Designing a minibinder against a Pseudomonas rhodanese-like protein

The target is a rhodanese-like domain-containing protein from Pseudomonas, possibly a single domain of it.

Target sequence: MSERTFIQPNELKALMAHKEMLTIIDVRSPEEFAVGHVEGAINIPADHLQSHASQLAPGGTIVTVCNFGGQRSCGAADLLQASGFADVRPLSGGVKDWQAE

Starting binder, a helical miniprotein of 91 residues: SRELPKDIQDALEELFDRLYLRGLRALRRRARGLSPRTQSRLAQRLFQIVGILYRLVKAELIRRGNVSKEEVRREVERAGRIIERIIEAVR

Backbone model:
């Protein structure tokens, strides 16, 4: 379970390159998002995510993102899975590792 | 390649998230009056520094082994004081 719940940066890059159905949700504050984020991510802070869930595309892969790939992005993924989304995975290492390349 | 226990890893990440936001807000106050471009560059550098400190603290906690949440808090507070000094040097 724990090892299979994350998406690695290389896998995310592959999804982005192949134009698959993909939604990238950055659950950080707008302040943090403005500093820098994964290209194409939409910013939905974690405490607003439940109210926005019905507006998300129902199919494909959802990737949740925070600074370090920790409990905020994992909690967001759990919330969306509980809301009925089948493939929701947090980005391993978060923005920190994504920007480190 | 070693891992921290989940509860310790979670505490480290939560505390560093709070540290980063506090630092970012402090930086904005200190950088008031500088150009928007300069403020953006400083904010990007702050996140890079926070990332470096996160890796260093995590490596130290792994090296010690058997750490408590209180030890995590103390190390993150030490990192916070470093961030404060860096922000005070702006201008």
């Amino acid at each position: 379970m724990s090892e299979r719940t994350f998406i690695q940066p290389n896998e995310l890059k592959a999804l982005m390159a192949h134009k698959e159905m993909l939604t990238i949700i950055d659950v950080r504050s707008p302040e943090e998002f403005a500093v820098g984020h994964v290209e194409g991510a939409i910013n939905i802070p974690a405490d607003h995510l439940q109210s926005h869930a019905s507006q998300l595309a129902p199919g494909g892969t959802i990737v949740t993102v925070c600074n370090f790939g920790g409990q905020r992005s994992c909690g967001a993924a759990d919330l969306l899975q509980a809301s009925g989304f089948a493939d929701v995975r947090p980005l391993s290492g978060g923005v920190k590792d994504w920007q480190a390349e | 390649s070693r891992e921290l226990p989940k509860d310790i890893q979670d505490a480290l990440e939560e505390l560093f998230d709070r540290l980063y936001l506090r630092g970012l807000r402090a930086l904005r106050r200190r950088a008031r009056g500088l150009s928007p471009r300069t403020q953006s560059r400083l904010a990007q550098r702050l996140f890079q520094i926070v990332g470096i400190l996160y890796r260093l603290v995590k490596a130290e906690l792994i090296r010690r082994g058997n750490v408590s949440k209180e030890e995590v808090r103390r190390e993150v507070e030490r990192a916070g004081r470093i961030i404060e000094r860096i922000i005070e040097a702006v201008r």

The target site combines helical residues, including Glu31, Glu32, Val35, Gln71, Arg72, Val95, Lys96 and Asp97, with a loop carrying Asn67, Phe68 and Gly70. The binder faces it with its first two helices. All structures and effects on binding here are computed predictions, not measurements. Each variant is made from the working design, meaning the best one so far, and its replacements carry forward only where stated.

Problem: Binder Gly51, in helix 2, only grazes target Lys96. After G51F, how well does this binder bind?

Solution: It is predicted to bind less well. The new ring rests against target Phe68 and Lys96, while binder Phe47 loses contact with target Gln99. The two neighbouring binder rings may compete for room.

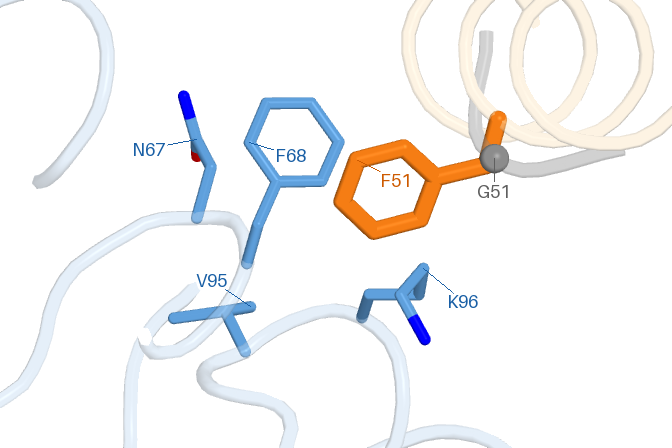
G51F is shown with the old side chain in gray, the new one in orange, and target Asn67, Phe68, Val95 and Lys96 in blue. These views use one predicted model apiece and draw its polar contacts as dashes; the text counts only contacts that most of the models share.

Problem: Binder Glu13, in helix 1, lies against target Gly70 and hydrogen bonds to the target's Gln71 backbone. Binder Ala43, in helix 2, touches target Val35. What consequence does E13D/A43L have for binding?

Solution: Predicted binding becomes much weaker, and the binder cannot be placed reliably. Aspartate may be too short or leucine too bulky, but there are no dependable contacts to judge from.

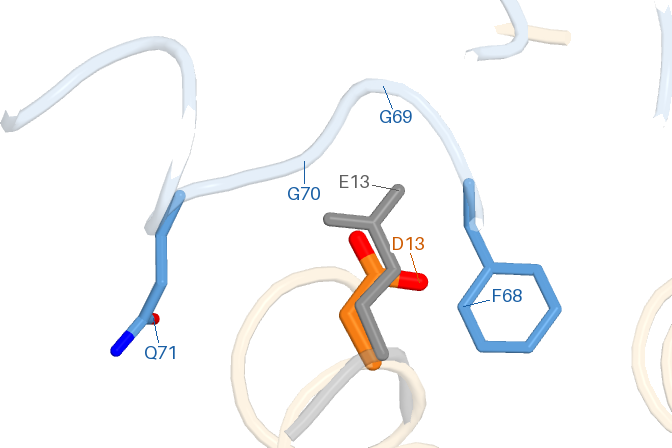
E13D is overlaid on the working design's pose, beside target Phe68, Gly69, Gly70 and Gln71.

Problem: Binder Tyr20, in helix 1, rests against target Glu32 and Asn67. Would Y20F tighten or loosen the grip?

Solution: It is predicted to tighten it greatly, and Y20F joins the working design. The ring keeps target Glu32 and trades Asn67 for Val35, which binder Gln44 now also touches. Removing the hydroxyl probably spares the cost of burying a polar group and lets the ring settle against the nonpolar valine.

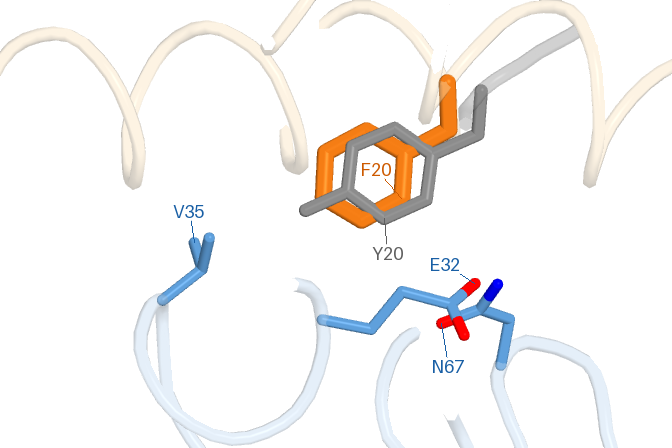
Y20F is shown with target Glu32, Val35 and Asn67.

Problem: Binder Asp17, in helix 1, hydrogen bonds to target Asn67, touches Phe68 and forms a salt bridge with Arg72, while lying near the like-charged Glu32. Binder Tyr54, in helix 2, leans on target Phe68 and Lys96. What does D17S/Y54K do to the strength of the complex?

Solution: It greatly weakens the modelled complex. Serine hydrogen bonds to target Asn67 and Arg72 but cannot form a salt bridge, and lysine keeps only target Phe68. Binder Phe47 gains target Phe68, but binder Leu21 loses target Glu32, and binder Arg55 loses its bridge to target Asp97. Lost charge pairing and lost aromatic packing may both contribute.

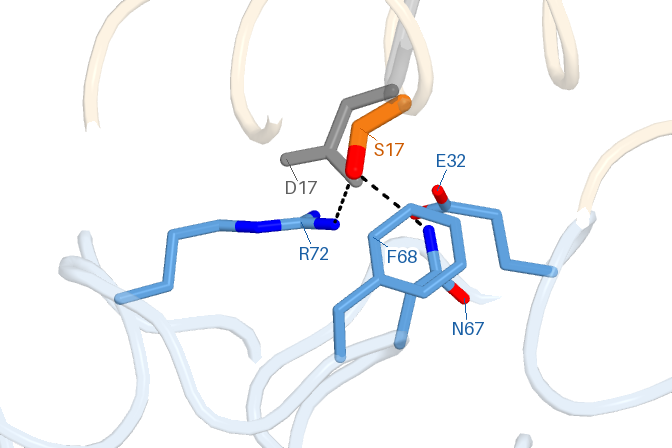
D17S is shown with target Glu32, Asn67, Phe68 and Arg72.

Problem: Binder Glu13 meets target Gly70 and the Gln71 backbone, while binder Gln44, in helix 2, touches target Val35. Does E13D/Q44N favour or disfavour binding?

Solution: It is predicted to do neither. Aspartate just brushes target Phe68 and Gly70, and asparagine skims target Val35, Gly36 and Gln99. Since E13D is tolerated here, A43L becomes the likelier cause of the earlier loss, though it is not tested alone.

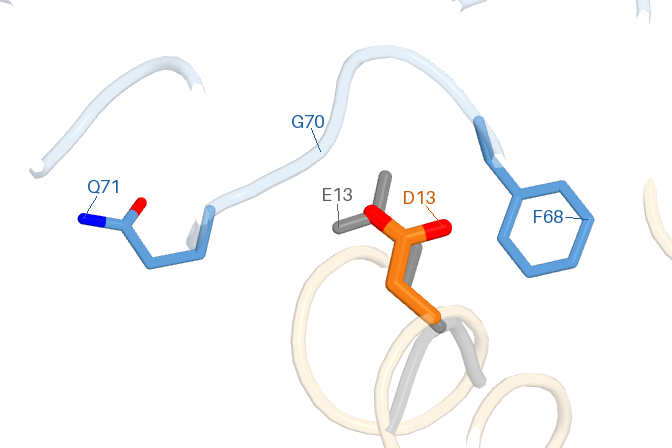
E13D is shown with target Phe68, Gly70 and Gln71.

Problem: In helix 2, binder Phe47 lies against target Asn67, Val95 and Lys96, and binder Gly51 grazes that same lysine. After F47M/G51F, how well does this binder bind?

Solution: It is predicted to bind better, and both replacements join the working design. Binder Phe51 covers target Asn67, Phe68, Val95 and Lys96, while binder Met47 meets target Val35, which binder Phe20 leaves. Binder Leu24 gains target Glu32, and binder Arg55 hydrogen bonds to the target's Lys96 backbone. G51F alone was unfavourable before Y20F, so flexible methionine may make room for the ring, although the changed background could also matter.

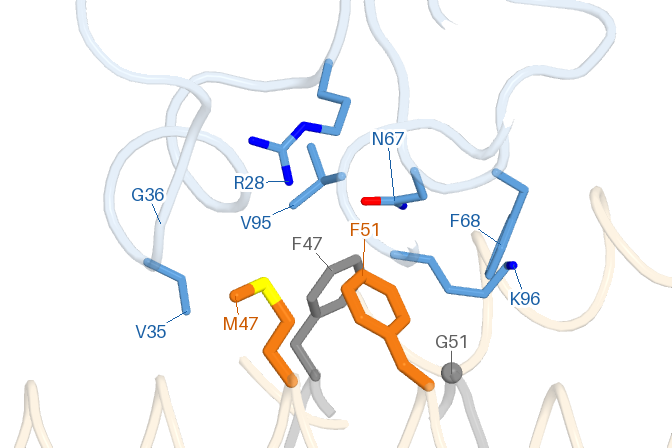
F47M/G51F is shown with target residues including Val35, Asn67, Phe68, Val95 and Lys96.

Problem: Binder Asp10, in helix 1, rests against target Gln71 and hydrogen bonds to it. What consequence does D10N have for binding?

Solution: Predicted binding is essentially unchanged. Asparagine stays against the glutamine without the hydrogen bond, suggesting that neither that bond nor the negative charge is essential.

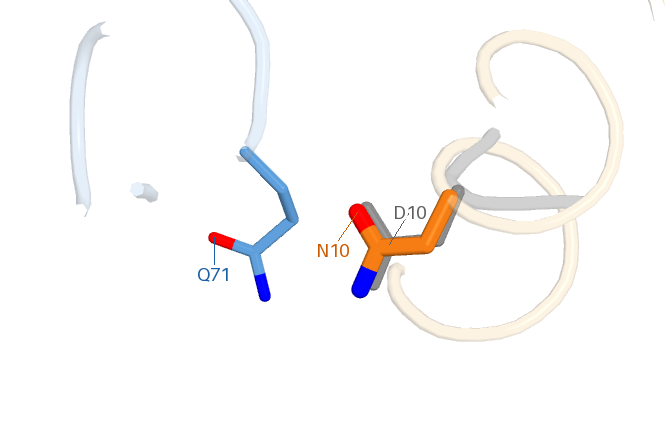
D10N is shown with target Gln71.

Problem: Binder Gln44 sits against target Val35. Would Q44L tighten or loosen the grip?

Solution: Neither, by the prediction. Leucine hardly reaches the valine, which may be why its nonpolar surface brings no gain. Elsewhere, binder Phe20 gains target Val35, binder Met47 gains target Gly36 and Val95, and binder Leu24 loses target Glu32.

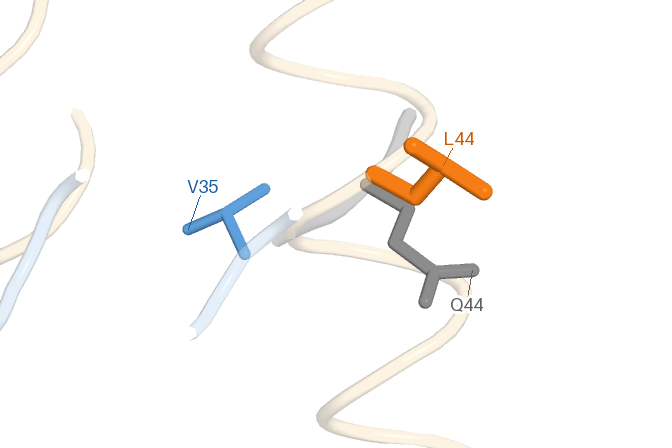
Q44L is shown with target Val35.

Problem: Binder Asp10 hydrogen bonds to target Gln71, and binder Phe51 covers target Asn67, Phe68, Val95 and Lys96. What does D10F/F51M do to the strength of the complex?

Solution: It weakens the modelled complex. The new phenylalanine makes only glancing contact with target Gln71, and methionine loses target Val95 while keeping the rest. The lost polar contact, the less complete packing, or both could be responsible.

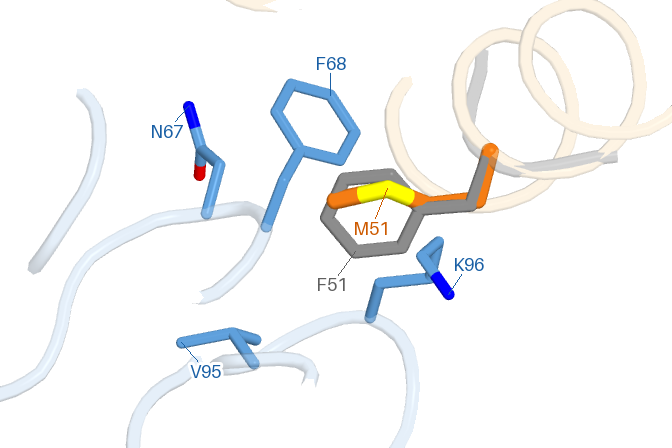
F51M is shown with target Asn67, Phe68, Val95 and Lys96.

Problem: Binder Tyr54 leans on target Phe68 and Lys96. Its helix 2 neighbour Arg55 lies along that like-charged lysine, hydrogen bonds to its backbone and forms a salt bridge with target Asp97. Does Y54F/R55M favour or disfavour binding?

Solution: It is expected to do neither. Phenylalanine keeps the ring's contacts, methionine stays against target Lys96, and binder Met47 gains target Gln99. Relief of charge repulsion may offset the loss of arginine's polar bonds.

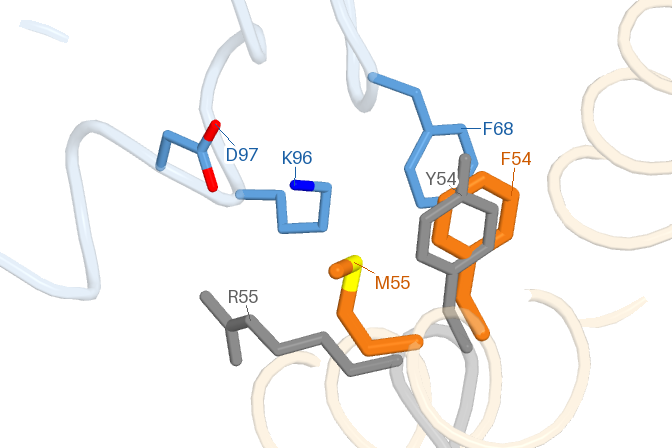
Y54F/R55M is shown with target Phe68, Lys96 and Asp97.

Problem: Binder Arg28, in helix 1, forms a salt bridge with target Glu31. After R28M, how well does this binder bind?

Solution: It is predicted to bind about as well as before. Methionine finds no lasting contact, and binder Leu24 leaves target Glu32. The bridge seems dispensable, perhaps because binder Arg25 pairs with target Glu31 too.

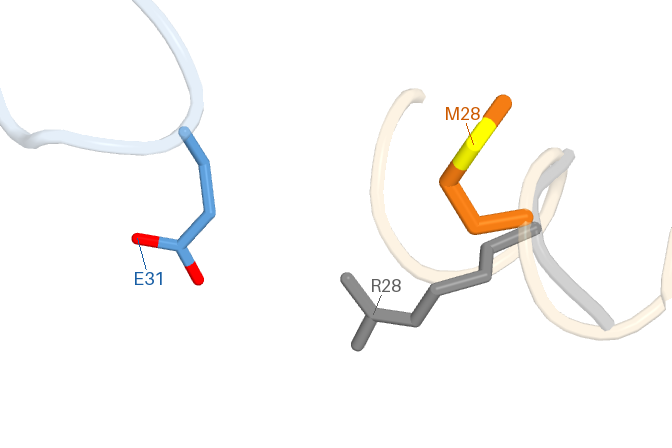
R28M is shown with target Glu31.

Problem: Binder Asp17 engages target Asn67, Phe68 and Arg72, while binder Phe51 covers target Asn67, Phe68, Val95 and Lys96. What consequence does D17F/F51E have for binding?

Solution: Computed binding becomes much weaker, with no trustworthy arrangement of the complex. Plausibly a bulky ring disrupts the polar network at target Arg72, a carboxylate is costly to bury beside target Val95, or both.

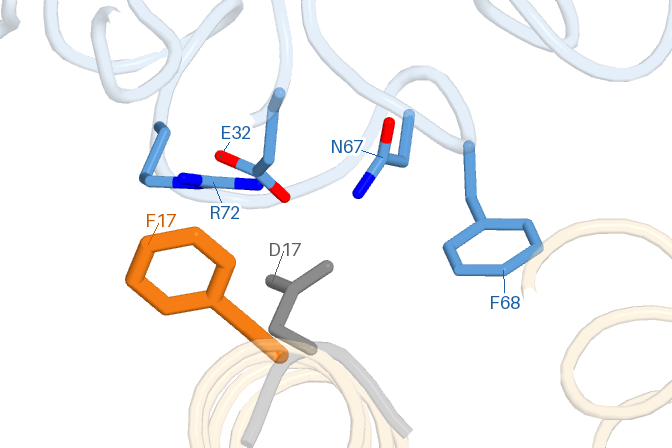
D17F is shown with target Glu32, Asn67, Phe68 and Arg72.

Problem: Binder Arg30, in helix 1, has no consistent contact with the target. Would R30Q tighten or loosen the grip?

Solution: Neither is expected. Glutamine also stays clear of the target, so the charge here probably matters little to the interface.

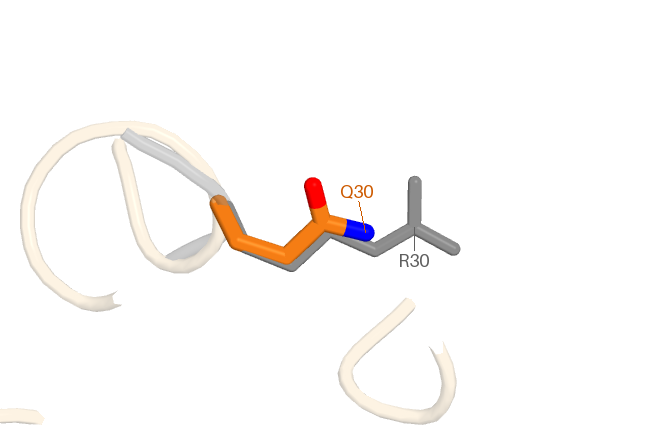
R30Q is shown with no target residue close enough to draw.

Problem: Binder Asp10 hydrogen bonds to target Gln71, and binder Gln44 rests on target Val35. What does D10H/Q44V do to the strength of the complex?

Solution: It is predicted to weaken it. Each new side chain only brushes its target partner. Since asparagine and leucine are tolerated at binder position 44, histidine is a reasonable suspect, but valine's branched shape also suits helices poorly.

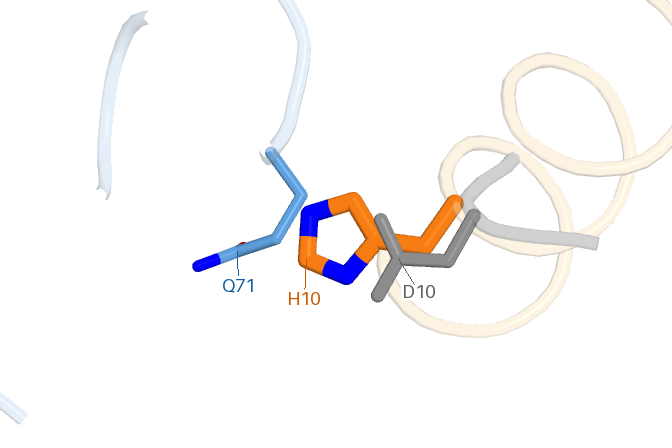
D10H is shown with target Gln71.

Problem: Binder Arg25, in helix 1, forms a salt bridge with target Glu31. Does R25K favour or disfavour binding?

Solution: It does neither in the prediction. Lysine keeps the charge but loses the bridge, for which binder Arg28 may compensate. Binder Phe20 and Met47 gain target Val35 and Val95 respectively, while binder Leu24 loses target Glu32.

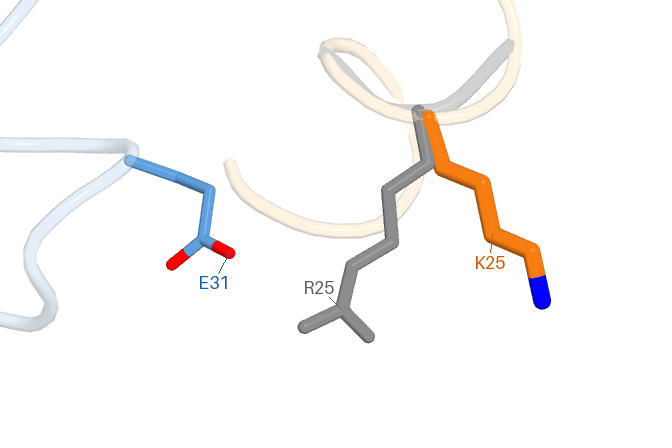
R25K is shown with target Glu31.

Problem: Binder Asp10 both touches and hydrogen bonds to target Gln71. After D10S, how well does this binder bind?

Solution: It is expected to bind about as well as before. Serine keeps a hydrogen bond to the glutamine, and binder Phe20 gains target Val35. A small polar side chain appears sufficient here.

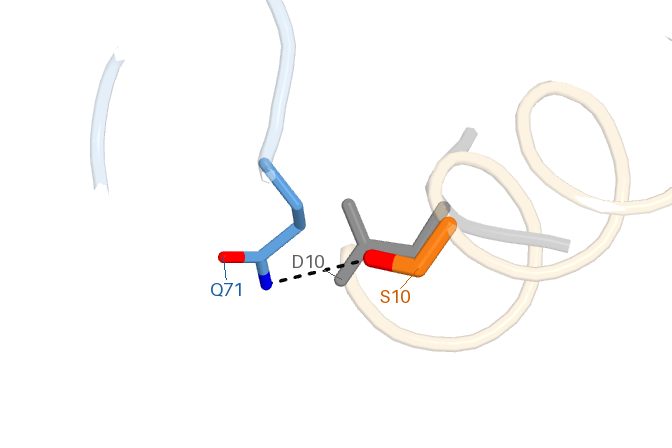
D10S is shown with target Gln71.

Problem: Binder Ala89, in helix 3, makes no lasting contact with the target. What consequence does A89R have for binding?

Solution: None of note is predicted. Arginine finds no partner either, probably because this helix lies outside the binding face.

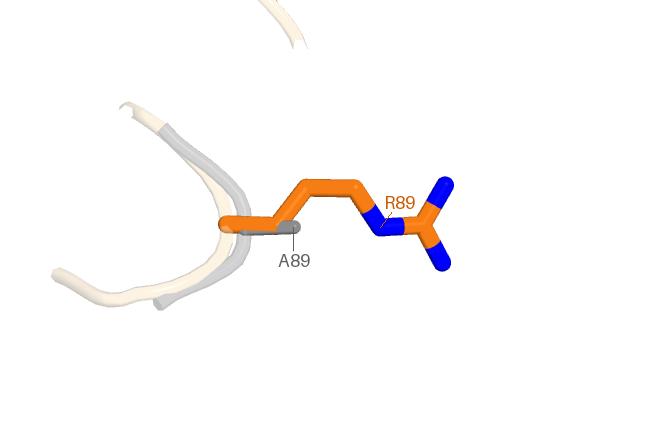
A89R is shown with no target residue near enough to draw.

Problem: Binder Tyr54 lies against target Phe68 and Lys96. Would Y54F alone tighten or loosen the grip?

Solution: Neither, as modelled. The ring keeps the same partners, suggesting that the hydroxyl adds little. Binder Phe20 and Met47 gain target Val35 and Gln99 respectively, and binder Leu24 leaves target Glu32.

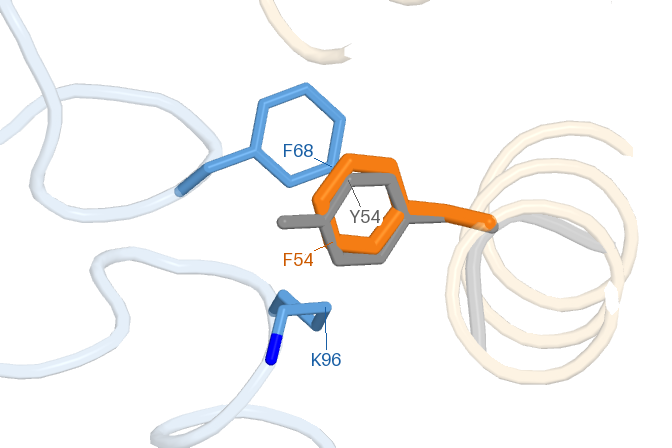
Y54F is shown with target Phe68 and Lys96.

Problem: In the working design, binder Glu13 now rests on target Phe68. What does E13K do to the strength of the complex?

Solution: Nothing notable is predicted. Lysine lies against target Phe68 and Gly70. Both are uncharged, which may explain why reversing the charge matters so little.

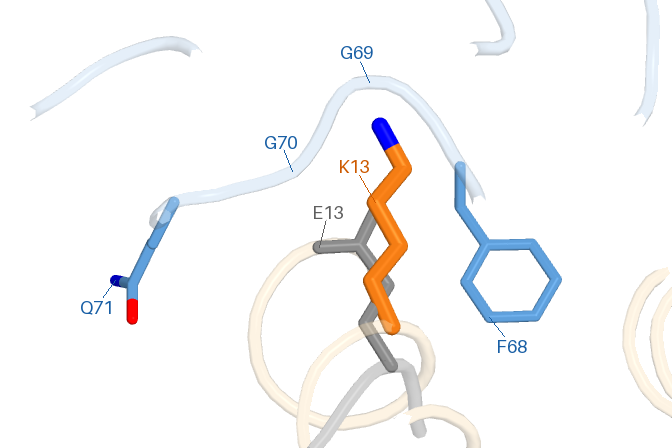
E13K is shown with target Phe68, Gly69, Gly70 and Gln71.

The best design overall carries Y20F/F47M/G51F. Its interface is modelled with confidence, and it is predicted to bind far better than the starting binder.

Final binder sequence: SRELPKDIQDALEELFDRLFLRGLRALRRRARGLSPRTQSRLAQRLMQIVFILYRLVKAELIRRGNVSKEEVRREVERAGRIIERIIEAVR

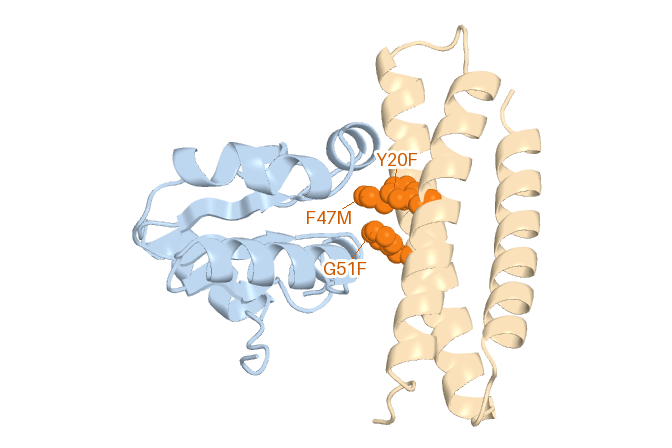
The final complex is shown with the target in pale blue, the binder in pale orange and the side chains that differ from the start as orange spheres.

What does this target want from a binder? The predictions favour well-fitted nonpolar packing beside a polar anchor. The clearest gain is phenylalanine in place of tyrosine at binder position 20, near target Glu32 and Val35. They also favour binder Phe51 over target Asn67, Phe68, Val95 and Lys96 when paired with binder Met47. Either tyrosine or phenylalanine serves at binder position 54. Binder Asp17, bonded to target Asn67 and Arg72, is the likely anchor, although it is only ever replaced alongside another residue.

Around that core, the predictions accept small polar residues at binder position 10, either charge at 13 and several side chains at 44. The salt bridges from binder positions 25, 28 and 55 each appear dispensable, taken one at a time.

The predictions argue against phenylalanine at both 47 and 51, at least alongside binder Tyr20. With less certainty, because the replacements come in pairs, they also argue against extra bulk at binder position 43, a ring at 10, valine at 44, losing the aspartate at 17, and exchanging the ring at 51 for methionine or either ring at 51 or 54 for a charged side chain.